Biochemist: What surface of the target, a putative reductase from Pseudomonadota, does this antibody Fv cover?

Structural biologist: A stretch of helices and loops bearing several glutamates, plus a neighbouring, largely nonpolar patch where strands meet a helix. Every structure and outcome here is computed rather than measured.

Biochemist: The target sequence is MNIILYGINNCDSVKKARQWLAAQAIEHQFIDFKKQAPDENLIRQWLEQIELAQVLNKRSSTWRGLSIEEQAQAETTSGAIALMMQYPNLIKRPLLQHAGGIALGFDAALYTQLFCE

The starting Fv is VH: EVQLQESGPSLVKPSQTLSLTCSVTGDLVILSYWSWIRKFPGNKLEYMGYIDSKGSTYYHPSLKSRISITRDTSKNQYYLQLNSVTTEDTATYYCARRPLRYWGQGTSVTVSS VL: DIVLTQSPATLSVTPGDSVSLSCRASQSVSDGLHWYQQKSHESPRLLIKYASELASGIPSRFSGSGSGTDFTLSINSVETEDFGMYFCQQSRTWLYTFGGGTKLEIK

The predicted pose of the binder on its target:
């Protein structure tokens, strides 16, 4: 089982997700968007399983800091992907990729249901 | 591989409630957005609504007063209820995941006396 | 609601012909337009997503073009398995809408 957690290392919810996984002895690969920004193919792969509205974090300070023209760019799929590549802080985090699909954000009850059944 | 399968009655009498089940394998209902779509005689498709990963529901305005979409994450199923059906609700009903890549096989429902 | 109008309603062709199917939206859907094939007694099959992106497992004889309000599905050298119904669908809004369909039938 290949478990990949994406996010930003110092984000509170990402830290909680990593601590939860470690406490359960669940091995995972962590990918820090600050060190390895996602490419277009990866984001399009995510979007085959989840909708753009789920992954694009319009509640972030990064989104609020975008110009009106940049925010309008996100109205197309291609534009939203380009923005998330340029500003990875726009990506809802953590993003957990595992054999059963993709989970967005950290929720201990959800993680328990995914891994501990 | 994600698979969806509709089940339920093929014949419903006018004024009754149509109840359908979508059984999902290869994905978890709690993680994705799940739709009901119907195809009328004459090949017209109507998006009826969906339930999101948080359990919130979104319904076509013309159906809002009589539609309910629910889920049971422990059974990995989601459901359609359509109240007070008429012959105009005769259609093939599909369950599908958003984005609409994966569809069920469809179930034909006739509303007739 | 965003209305999608497909034309022609029916297209009769011989295998080997190349064809184009049209979908027009009542207002701009940007690139949020998708194409499906539905054969008799089968569920819809995704062919093209986001106007021009070929879906996984779909033969390269299928292609899509357009943006905004005018979209085209092209089939280069129609094969016998291609006969059936073709629908466009918009995802610009959460309330997805579908075109009325084009029937591709053998001449």
């Amino acid at each position: 089982m290949n478990i990949i957690l994406y996010g930003i290392n110092n984000c509170d919810s990402v830290k909680k997700a990593r601590q939860w996984l470690a406490a359960q002895a669940i091995e995972h690969q962590f990918i820090d968007f600050k060190k390895q920004a996602p490419d277009e193919n990866l984001i399009r792969q995510w979007l085959e399983q989840i909708e753009l509205a789920q992954v694009l974090n319009k509640r972030s300070s990064t989104w609020r800091g975008l110009s009106i023209e940049e925010q309008a760019q996100a109205e197309t799929t291609s534009g939203a992907i380009a923005l998330m590549m340029q500003y990875p802080n726009l990506i809802k985090r953590p993003l957990l990729q595992h054999a059963g699909g993709i989970a967005l954000g950290f929720d201990a009850a959800l993680y328990t249901q995914l891994f501990c059944e | 591989e994600v698979q969806l399968q509709e089940s339920g009655p093929s014949l419903v009498k006018p004024s009754q409630t149509l109840s359908l089940t979508c059984s999902v394998t290869g994905d978890l209902v709690i993680l994705s957005y799940w739709s009901w779509i119907r195809k009328f005689p004459g090949n017209k498709l109507e998006y009826m609504g969906y339930i999101d990963s948080k359990g919130s529901t979104y319904y076509h305005p013309s159906l809002k007063s009589r539609i309910s979409i629910t889920r049971d994450t422990s059974k990995n199923q989601y459901y359609l209820q359509l109240n007070s059906v008429t012959t105009e609700d005769t259609a093939t009903y599909y369950c599908a995941r958003r984005p609409l890549r994966y569809w069920g096989q469809g179930t034909s429902v006739t509303v007739s006396s | 609601d965003i209305v999608l109008t497909q034309s022609p309603a029916t297209l009769s062709v011989t295998p080997g012909d190349s064809v184009s199917l049209s979908c027009r939206a009542s207002q701009s859907v940007s690139d949020g337009l998708h194409w499906y094939q539905q054969k008799s007694h089968e569920s819809p099959r995704l062919l093209i997503k986001y106007a021009s992106e070929l879906a996984s497992g779909i033969p390269s004889r299928f292609s899509g073009s357009g943006s905004g309000t005018d979209f085209t599905l092209s089939i280069n050298s129609v094969e016998t398995e291609d006969f059936g119904m073709y629908f466009c669908q918009q995802s610009r809004t959460w309330l997805y809408t579908f075109g009325g369909g084009t029937k591709l039938e053998i001449k």

Numbering runs sequentially along each chain. H: and L: mark the binder's heavy and light chains, and unprefixed residues are the target's. Does H:P99E weaken or strengthen the grip?

Structural biologist: It greatly weakens the predicted grip. H:Pro99, in CDR-H3, rests against Ile50 and Glu51, whereas the glutamate design cannot be placed reliably. Acid beside acid may repel, and the loop loses proline's rigidity.

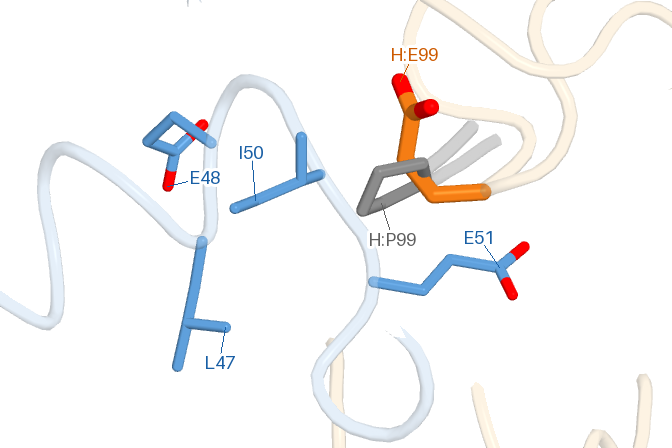
H:P99E near Leu47, Glu48, Ile50 and Glu51, with the old side chain gray, the new one orange and target residues blue. Here and below, any dashes link polar atoms that lie close in one sampled model; the description keeps to bonds found in a majority of the models.

Biochemist: Is L:R92D beneficial, detrimental or neutral?

Structural biologist: Strongly detrimental, by prediction. L:Arg92, in CDR-L3, pairs with Glu75's charge and hydrogen-bonds to its backbone. Aspartate leaves the docking uncertain, plausibly because attraction becomes repulsion.

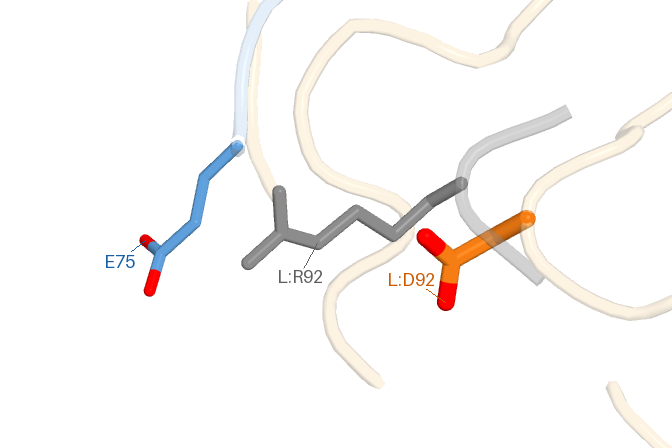
L:R92D beside Glu75.

Biochemist: What is the expected outcome of H:L31M?

Structural biologist: Likely impaired relative to the reference, our best design so far. H:Leu31, in CDR-H1, nestles among Gly101, Ile102, Ala103, Leu110 and Leu114. Methionine yields no dependable arrangement, so shape may matter alongside hydrophobicity.

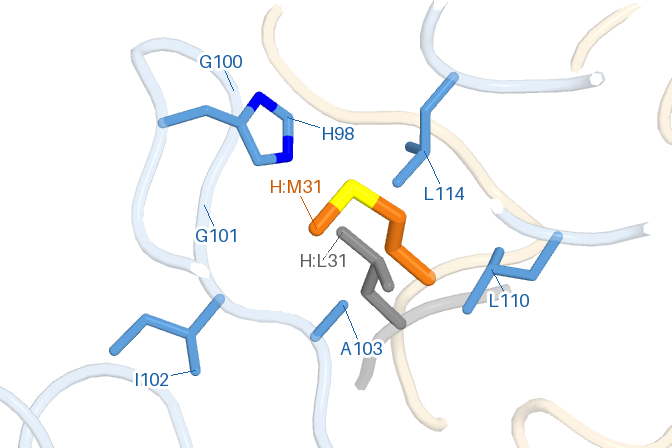
H:L31M among Gly101, Ile102, Ala103, Leu110 and Leu114.

Biochemist: What would you anticipate from L:K49N?

Structural biologist: A large predicted improvement, making this the reference. Framework L:Lys49 forms a salt bridge with Glu48, while asparagine only grazes Leu47 and Glu48. H:Val2 now reaches Gly100, and H:Leu28 reaches Gln113 and Leu114, though H:Arg97, H:Leu31 and H:Pro99 give up some contact. Perhaps the shorter side chain lets the Fv settle differently.

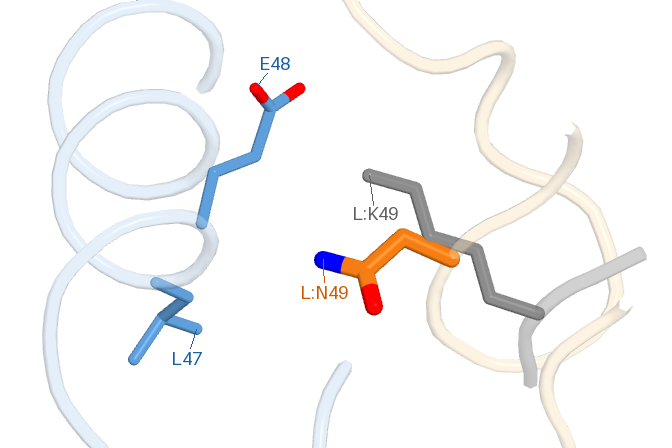
L:K49N near Leu47 and Glu48.

Biochemist: Is H:D27N a gain-of-affinity swap?

Structural biologist: Yes, predicted affinity improves, and we keep it. In CDR-H1, H:Asp27 merely brushes His98 and Gly100. Asparagine hydrogen-bonds to Gly100's backbone, probably because its amide can donate where a carboxylate cannot. H:Leu28 also pairs backbone to backbone with Gly100, while the recent H:Val2 and H:Leu28 contacts disappear.

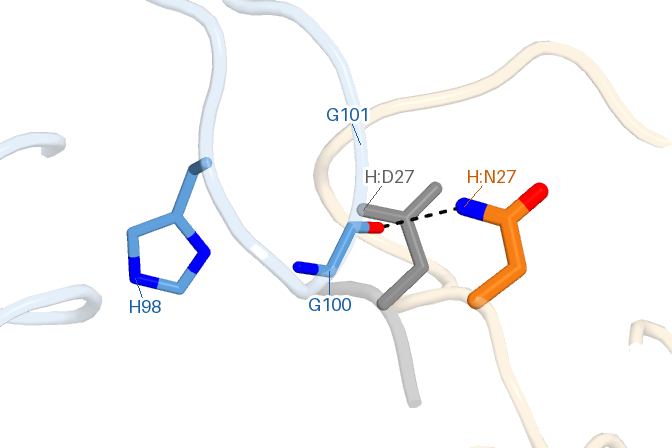
H:D27N near His98, Gly100 and Gly101.

Biochemist: What happens to binding with H:P99A?

Structural biologist: It likely goes down. Proline lies against Gln49, Ile50 and Glu51, but alanine just skims Leu47 and Glu51. H:Ser32 gains a hydrogen bond to Gln49's backbone, while the L:Arg92 salt bridge and L:Tyr96's bond to Glu51 vanish. With no charge added, this suggests proline's shape itself matters.

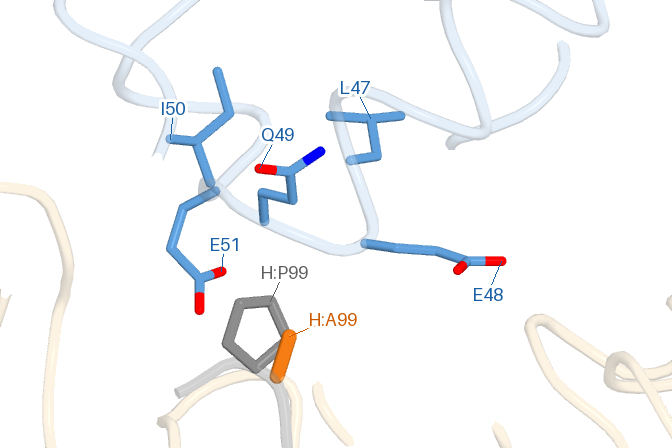
H:P99A near Leu47, Gln49, Ile50 and Glu51.

Biochemist: Does H:L28W/L:S30V/L:Y96F loosen or tighten the grip?

Structural biologist: It tightens the modelled grip, and all three swaps enter the reference. H:Trp28 keeps the backbone bond to Gly100 and spreads onto His98 and Leu114. In CDR-L1, L:Val30 leans on Glu75, replacing serine's hydrogen bond to that backbone. L:Phe96, in CDR-L3, loses tyrosine's bond to Glu51. This design alone cannot apportion the credit.

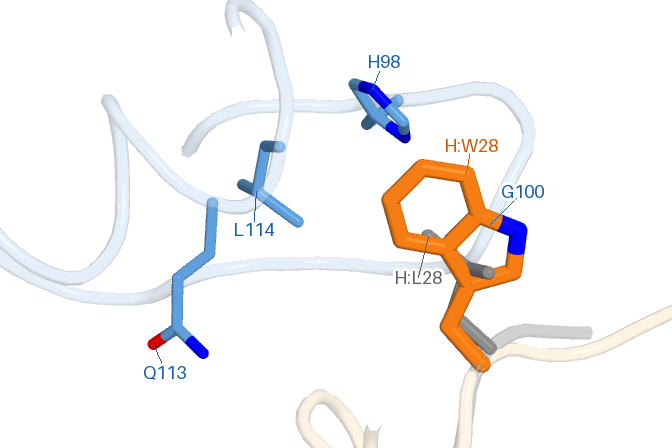
H:L28W near His98, Gly100, Gln113 and Leu114.

Biochemist: How would you label H:L31Y/H:Y33F/L:R92H?

Structural biologist: Strongly detrimental in the prediction. H:Tyr31 hydrogen-bonds to His98 and picks up Ile102, but leaves Leu110. H:Phe33, in CDR-H1, meets Gln54 as tyrosine does. L:His92 loses the Glu75 salt bridge, and L:Asp31 loses a bond to Thr77. The missing charge is one suspect, but no swap is isolated.

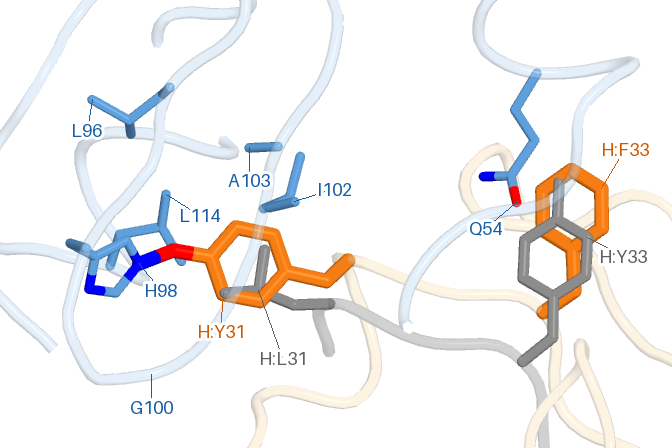
H:L31Y/H:Y33F with Gln54, His98, Ile102, Ala103 and Leu114.

Biochemist: How should L:D31Y compare with the reference?

Structural biologist: Binding is likely impaired. L:Asp31, in CDR-L1, touches Thr76 and hydrogen-bonds to Thr77's backbone and side chain. Tyrosine keeps only the Thr76 contact. New packing of H:Ile30 on Gln113 and L:Glu53 on Thr77 apparently cannot replace a small, well-placed acceptor.

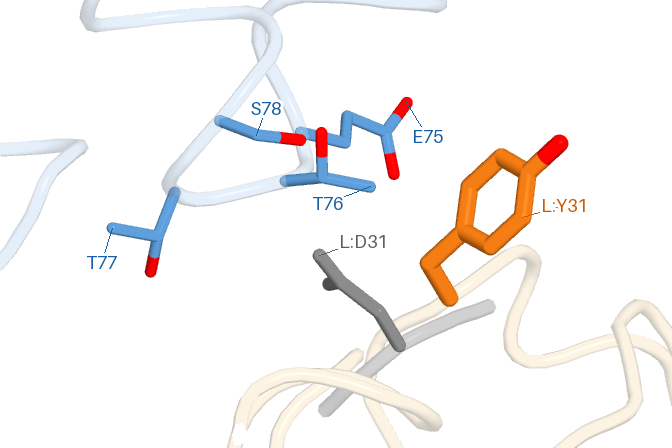
L:D31Y beside Thr76 and Thr77.

Biochemist: What do you anticipate for H:R97A?

Structural biologist: A steep predicted decline. In the reference, H:Arg97 of CDR-H3 again hydrogen-bonds to Glu48's backbone. Alanine has neither the reach nor a side-chain donor, which may explain why no trustworthy complex emerges.

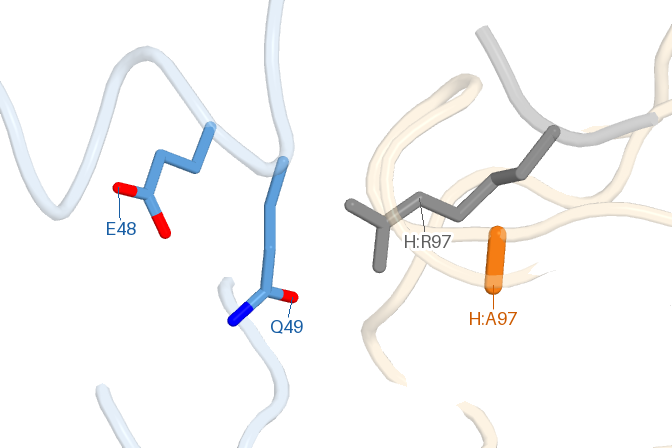
H:R97A near Glu48 and Gln49.

Biochemist: Does L:Y50I gain affinity?

Structural biologist: No, predicted affinity is about the same, so tyrosine stays. Either residue at this CDR-L2 position sits against Thr77, suggesting that the ring and hydroxyl are dispensable.

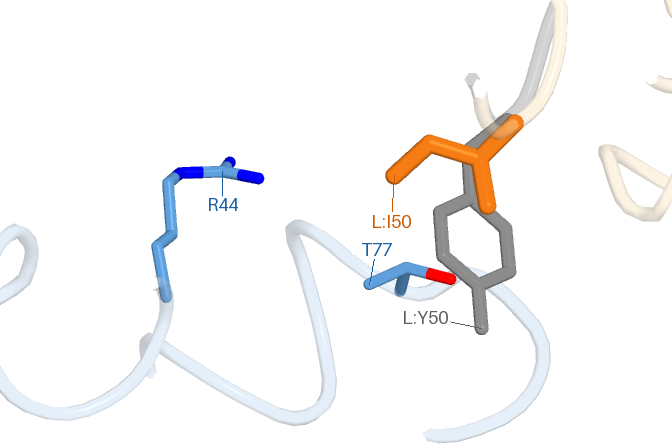
L:Y50I near Arg44 and Thr77.

Biochemist: What happens to binding in the L:F96L design?

Structural biologist: It likely stays put, and we retain phenylalanine. L:Phe96 scarcely reaches Glu51 and leucine makes no consistent target contact, so little seems to be lost.

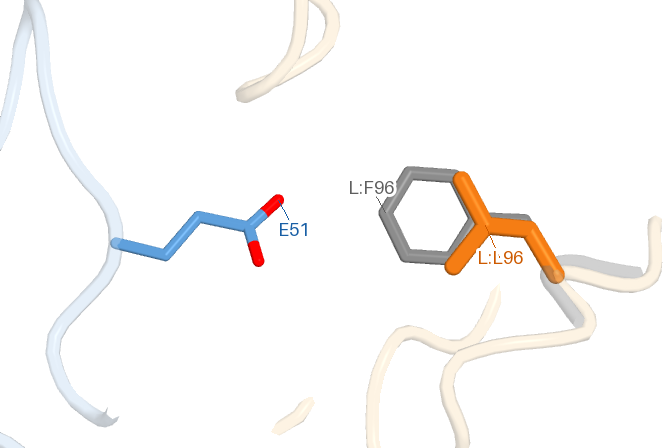
L:F96L near Glu51.

Biochemist: Does L:F96Y weaken or strengthen the grip?

Structural biologist: It weakens the predicted grip, despite restoring the hydrogen bond to Glu51. This reversal supports a share for phenylalanine in the earlier triple swap's gain. Burying the hydroxyl might cost more than its bond repays, though the contacts don't settle that.

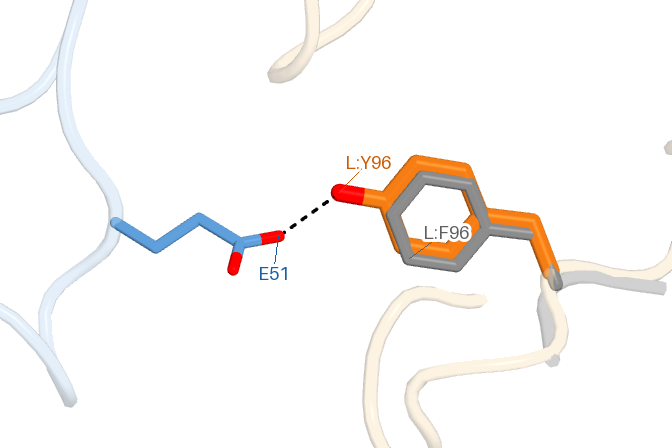
L:F96Y beside Glu51.

Biochemist: Which label fits H:G26D?

Structural biologist: Strongly detrimental, as computed. H:Gly26, in CDR-H1, has no lasting target contact, and aspartate only brushes Ala99. H:Leu31 leaves Gly100, while L:Glu53 gains packing on Arg44 and L:Ser56 bonds to Glu48. These shifts hardly explain the drop. Glycine may permit a backbone turn the loop needs.

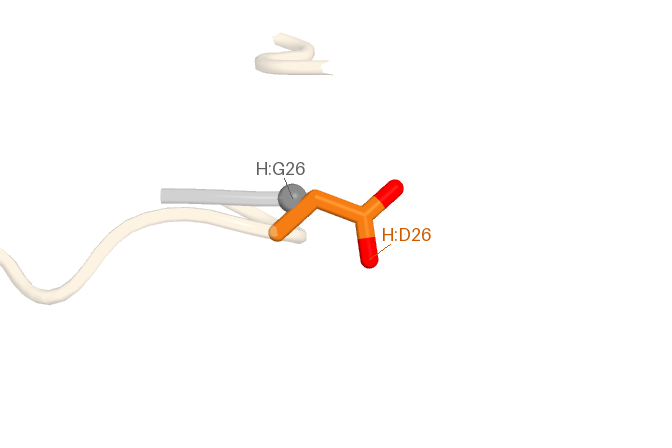
H:G26D, with no target residue close enough to be drawn.

Biochemist: What outcome do you expect from H:R98P?

Structural biologist: Likely much impaired relative to the reference. H:Arg98, in CDR-H3, lies along Glu51 and forms a salt bridge with it. Proline only skims Gln49 and Glu51, and H:Pro99 leaves Ile50. Both lost charge and a distorted loop could contribute.

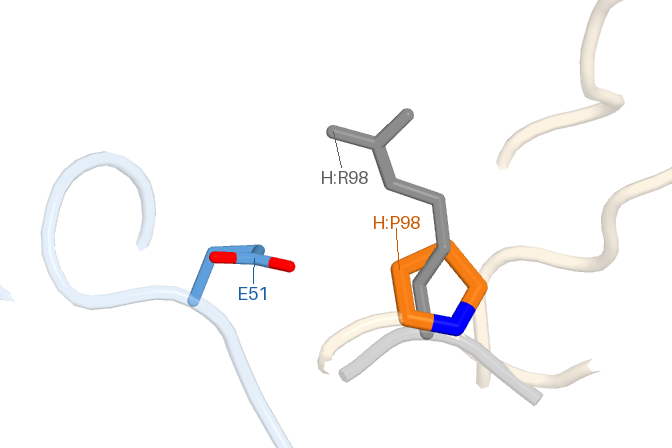
H:R98P beside Glu51.

Biochemist: If you tried H:L31V/H:Y33H/H:P99Y, what would you anticipate?

Structural biologist: A large decline in predicted binding. The smaller H:Val31 touches only Ile102 and Leu114. H:His33 adds Glu51 contact and a hydrogen bond to Gln54. H:Tyr99 meets Glu48 and Glu51 but abandons Ile50, and L:Asp31 loses a bond to Thr77. Poorer nonpolar packing is plausible, but the swaps cannot be separated.

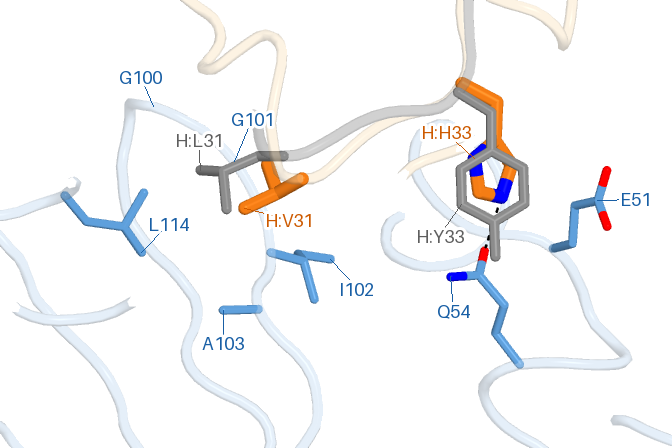
H:L31V/H:Y33H with Glu51, Gln54, Ile102 and Leu114.

Biochemist: Is H:W28L a gain-of-affinity swap?

Structural biologist: No, predicted affinity is essentially unchanged, so tryptophan remains. Leucine gives up His98 and Leu114 but preserves the packing and backbone bond at Gly100, while H:Leu31 gains Ile102. Tryptophan therefore seems to contribute little to the triple swap's gain.

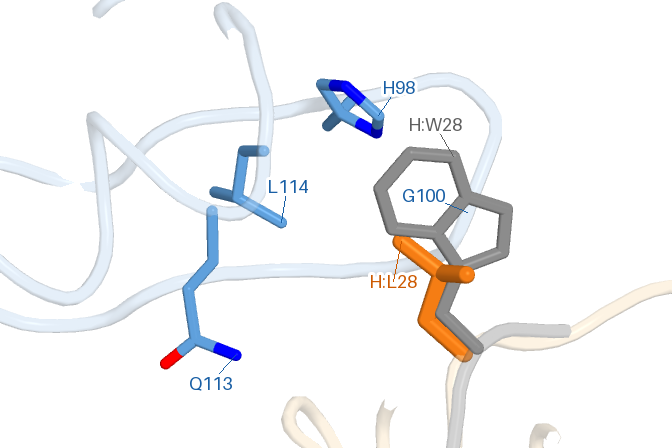
H:W28L near His98, Gly100, Gln113 and Leu114.

Biochemist: Which design is best overall?

Structural biologist: The one carrying H:D27N/H:L28W/L:S30V/L:K49N/L:Y96F. It is predicted to bind far better than the start, with a confidently modelled interface.

Its sequence is VH: EVQLQESGPSLVKPSQTLSLTCSVTGNWVILSYWSWIRKFPGNKLEYMGYIDSKGSTYYHPSLKSRISITRDTSKNQYYLQLNSVTTEDTATYYCARRPLRYWGQGTSVTVSS VL: DIVLTQSPATLSVTPGDSVSLSCRASQSVVDGLHWYQQKSHESPRLLINYASELASGIPSRFSGSGSGTDFTLSINSVETEDFGMYFCQQSRTWLFTFGGGTKLEIK

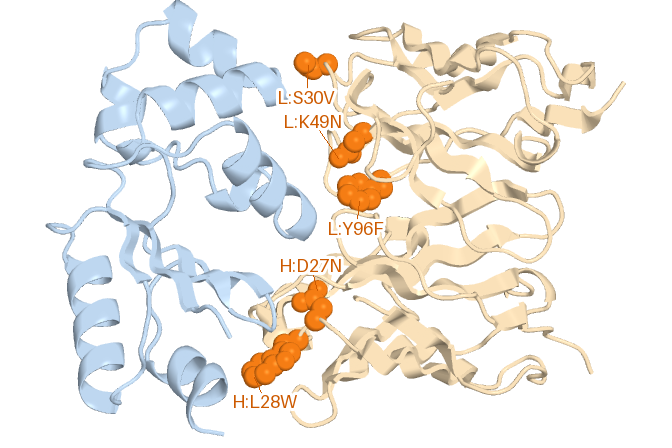
The whole final complex, with the target pale blue, the binder pale orange and side chains that differ from the start as orange spheres.

Biochemist: What does this target want from a binder?

Structural biologist: The predictions favor arginines facing its acidic surface: H:Arg97 at Glu48's backbone, H:Arg98 at Glu51 and L:Arg92 at Glu75. They favor H:Leu31 in the nonpolar patch around Ala103, Leu110 and Leu114, H:Pro99 against Ile50, and H:Gly26 left intact. Small polar partners suit the loop and helix edges, with H:Asn27 at Gly100 and L:Asp31 at Thr77. There is latitude for leucine or tryptophan at H:28, tyrosine or isoleucine at L:50, and phenylalanine or leucine at L:96.

They argue against acids facing the glutamates, reshaping H:Leu31 or H:Pro99, and tyrosine at L:31. They also warn against keeping a polar contact for its own sake, since L:Asn49 is preferred to a salt-bridging lysine, and L:Phe96 to a hydrogen-bonding tyrosine.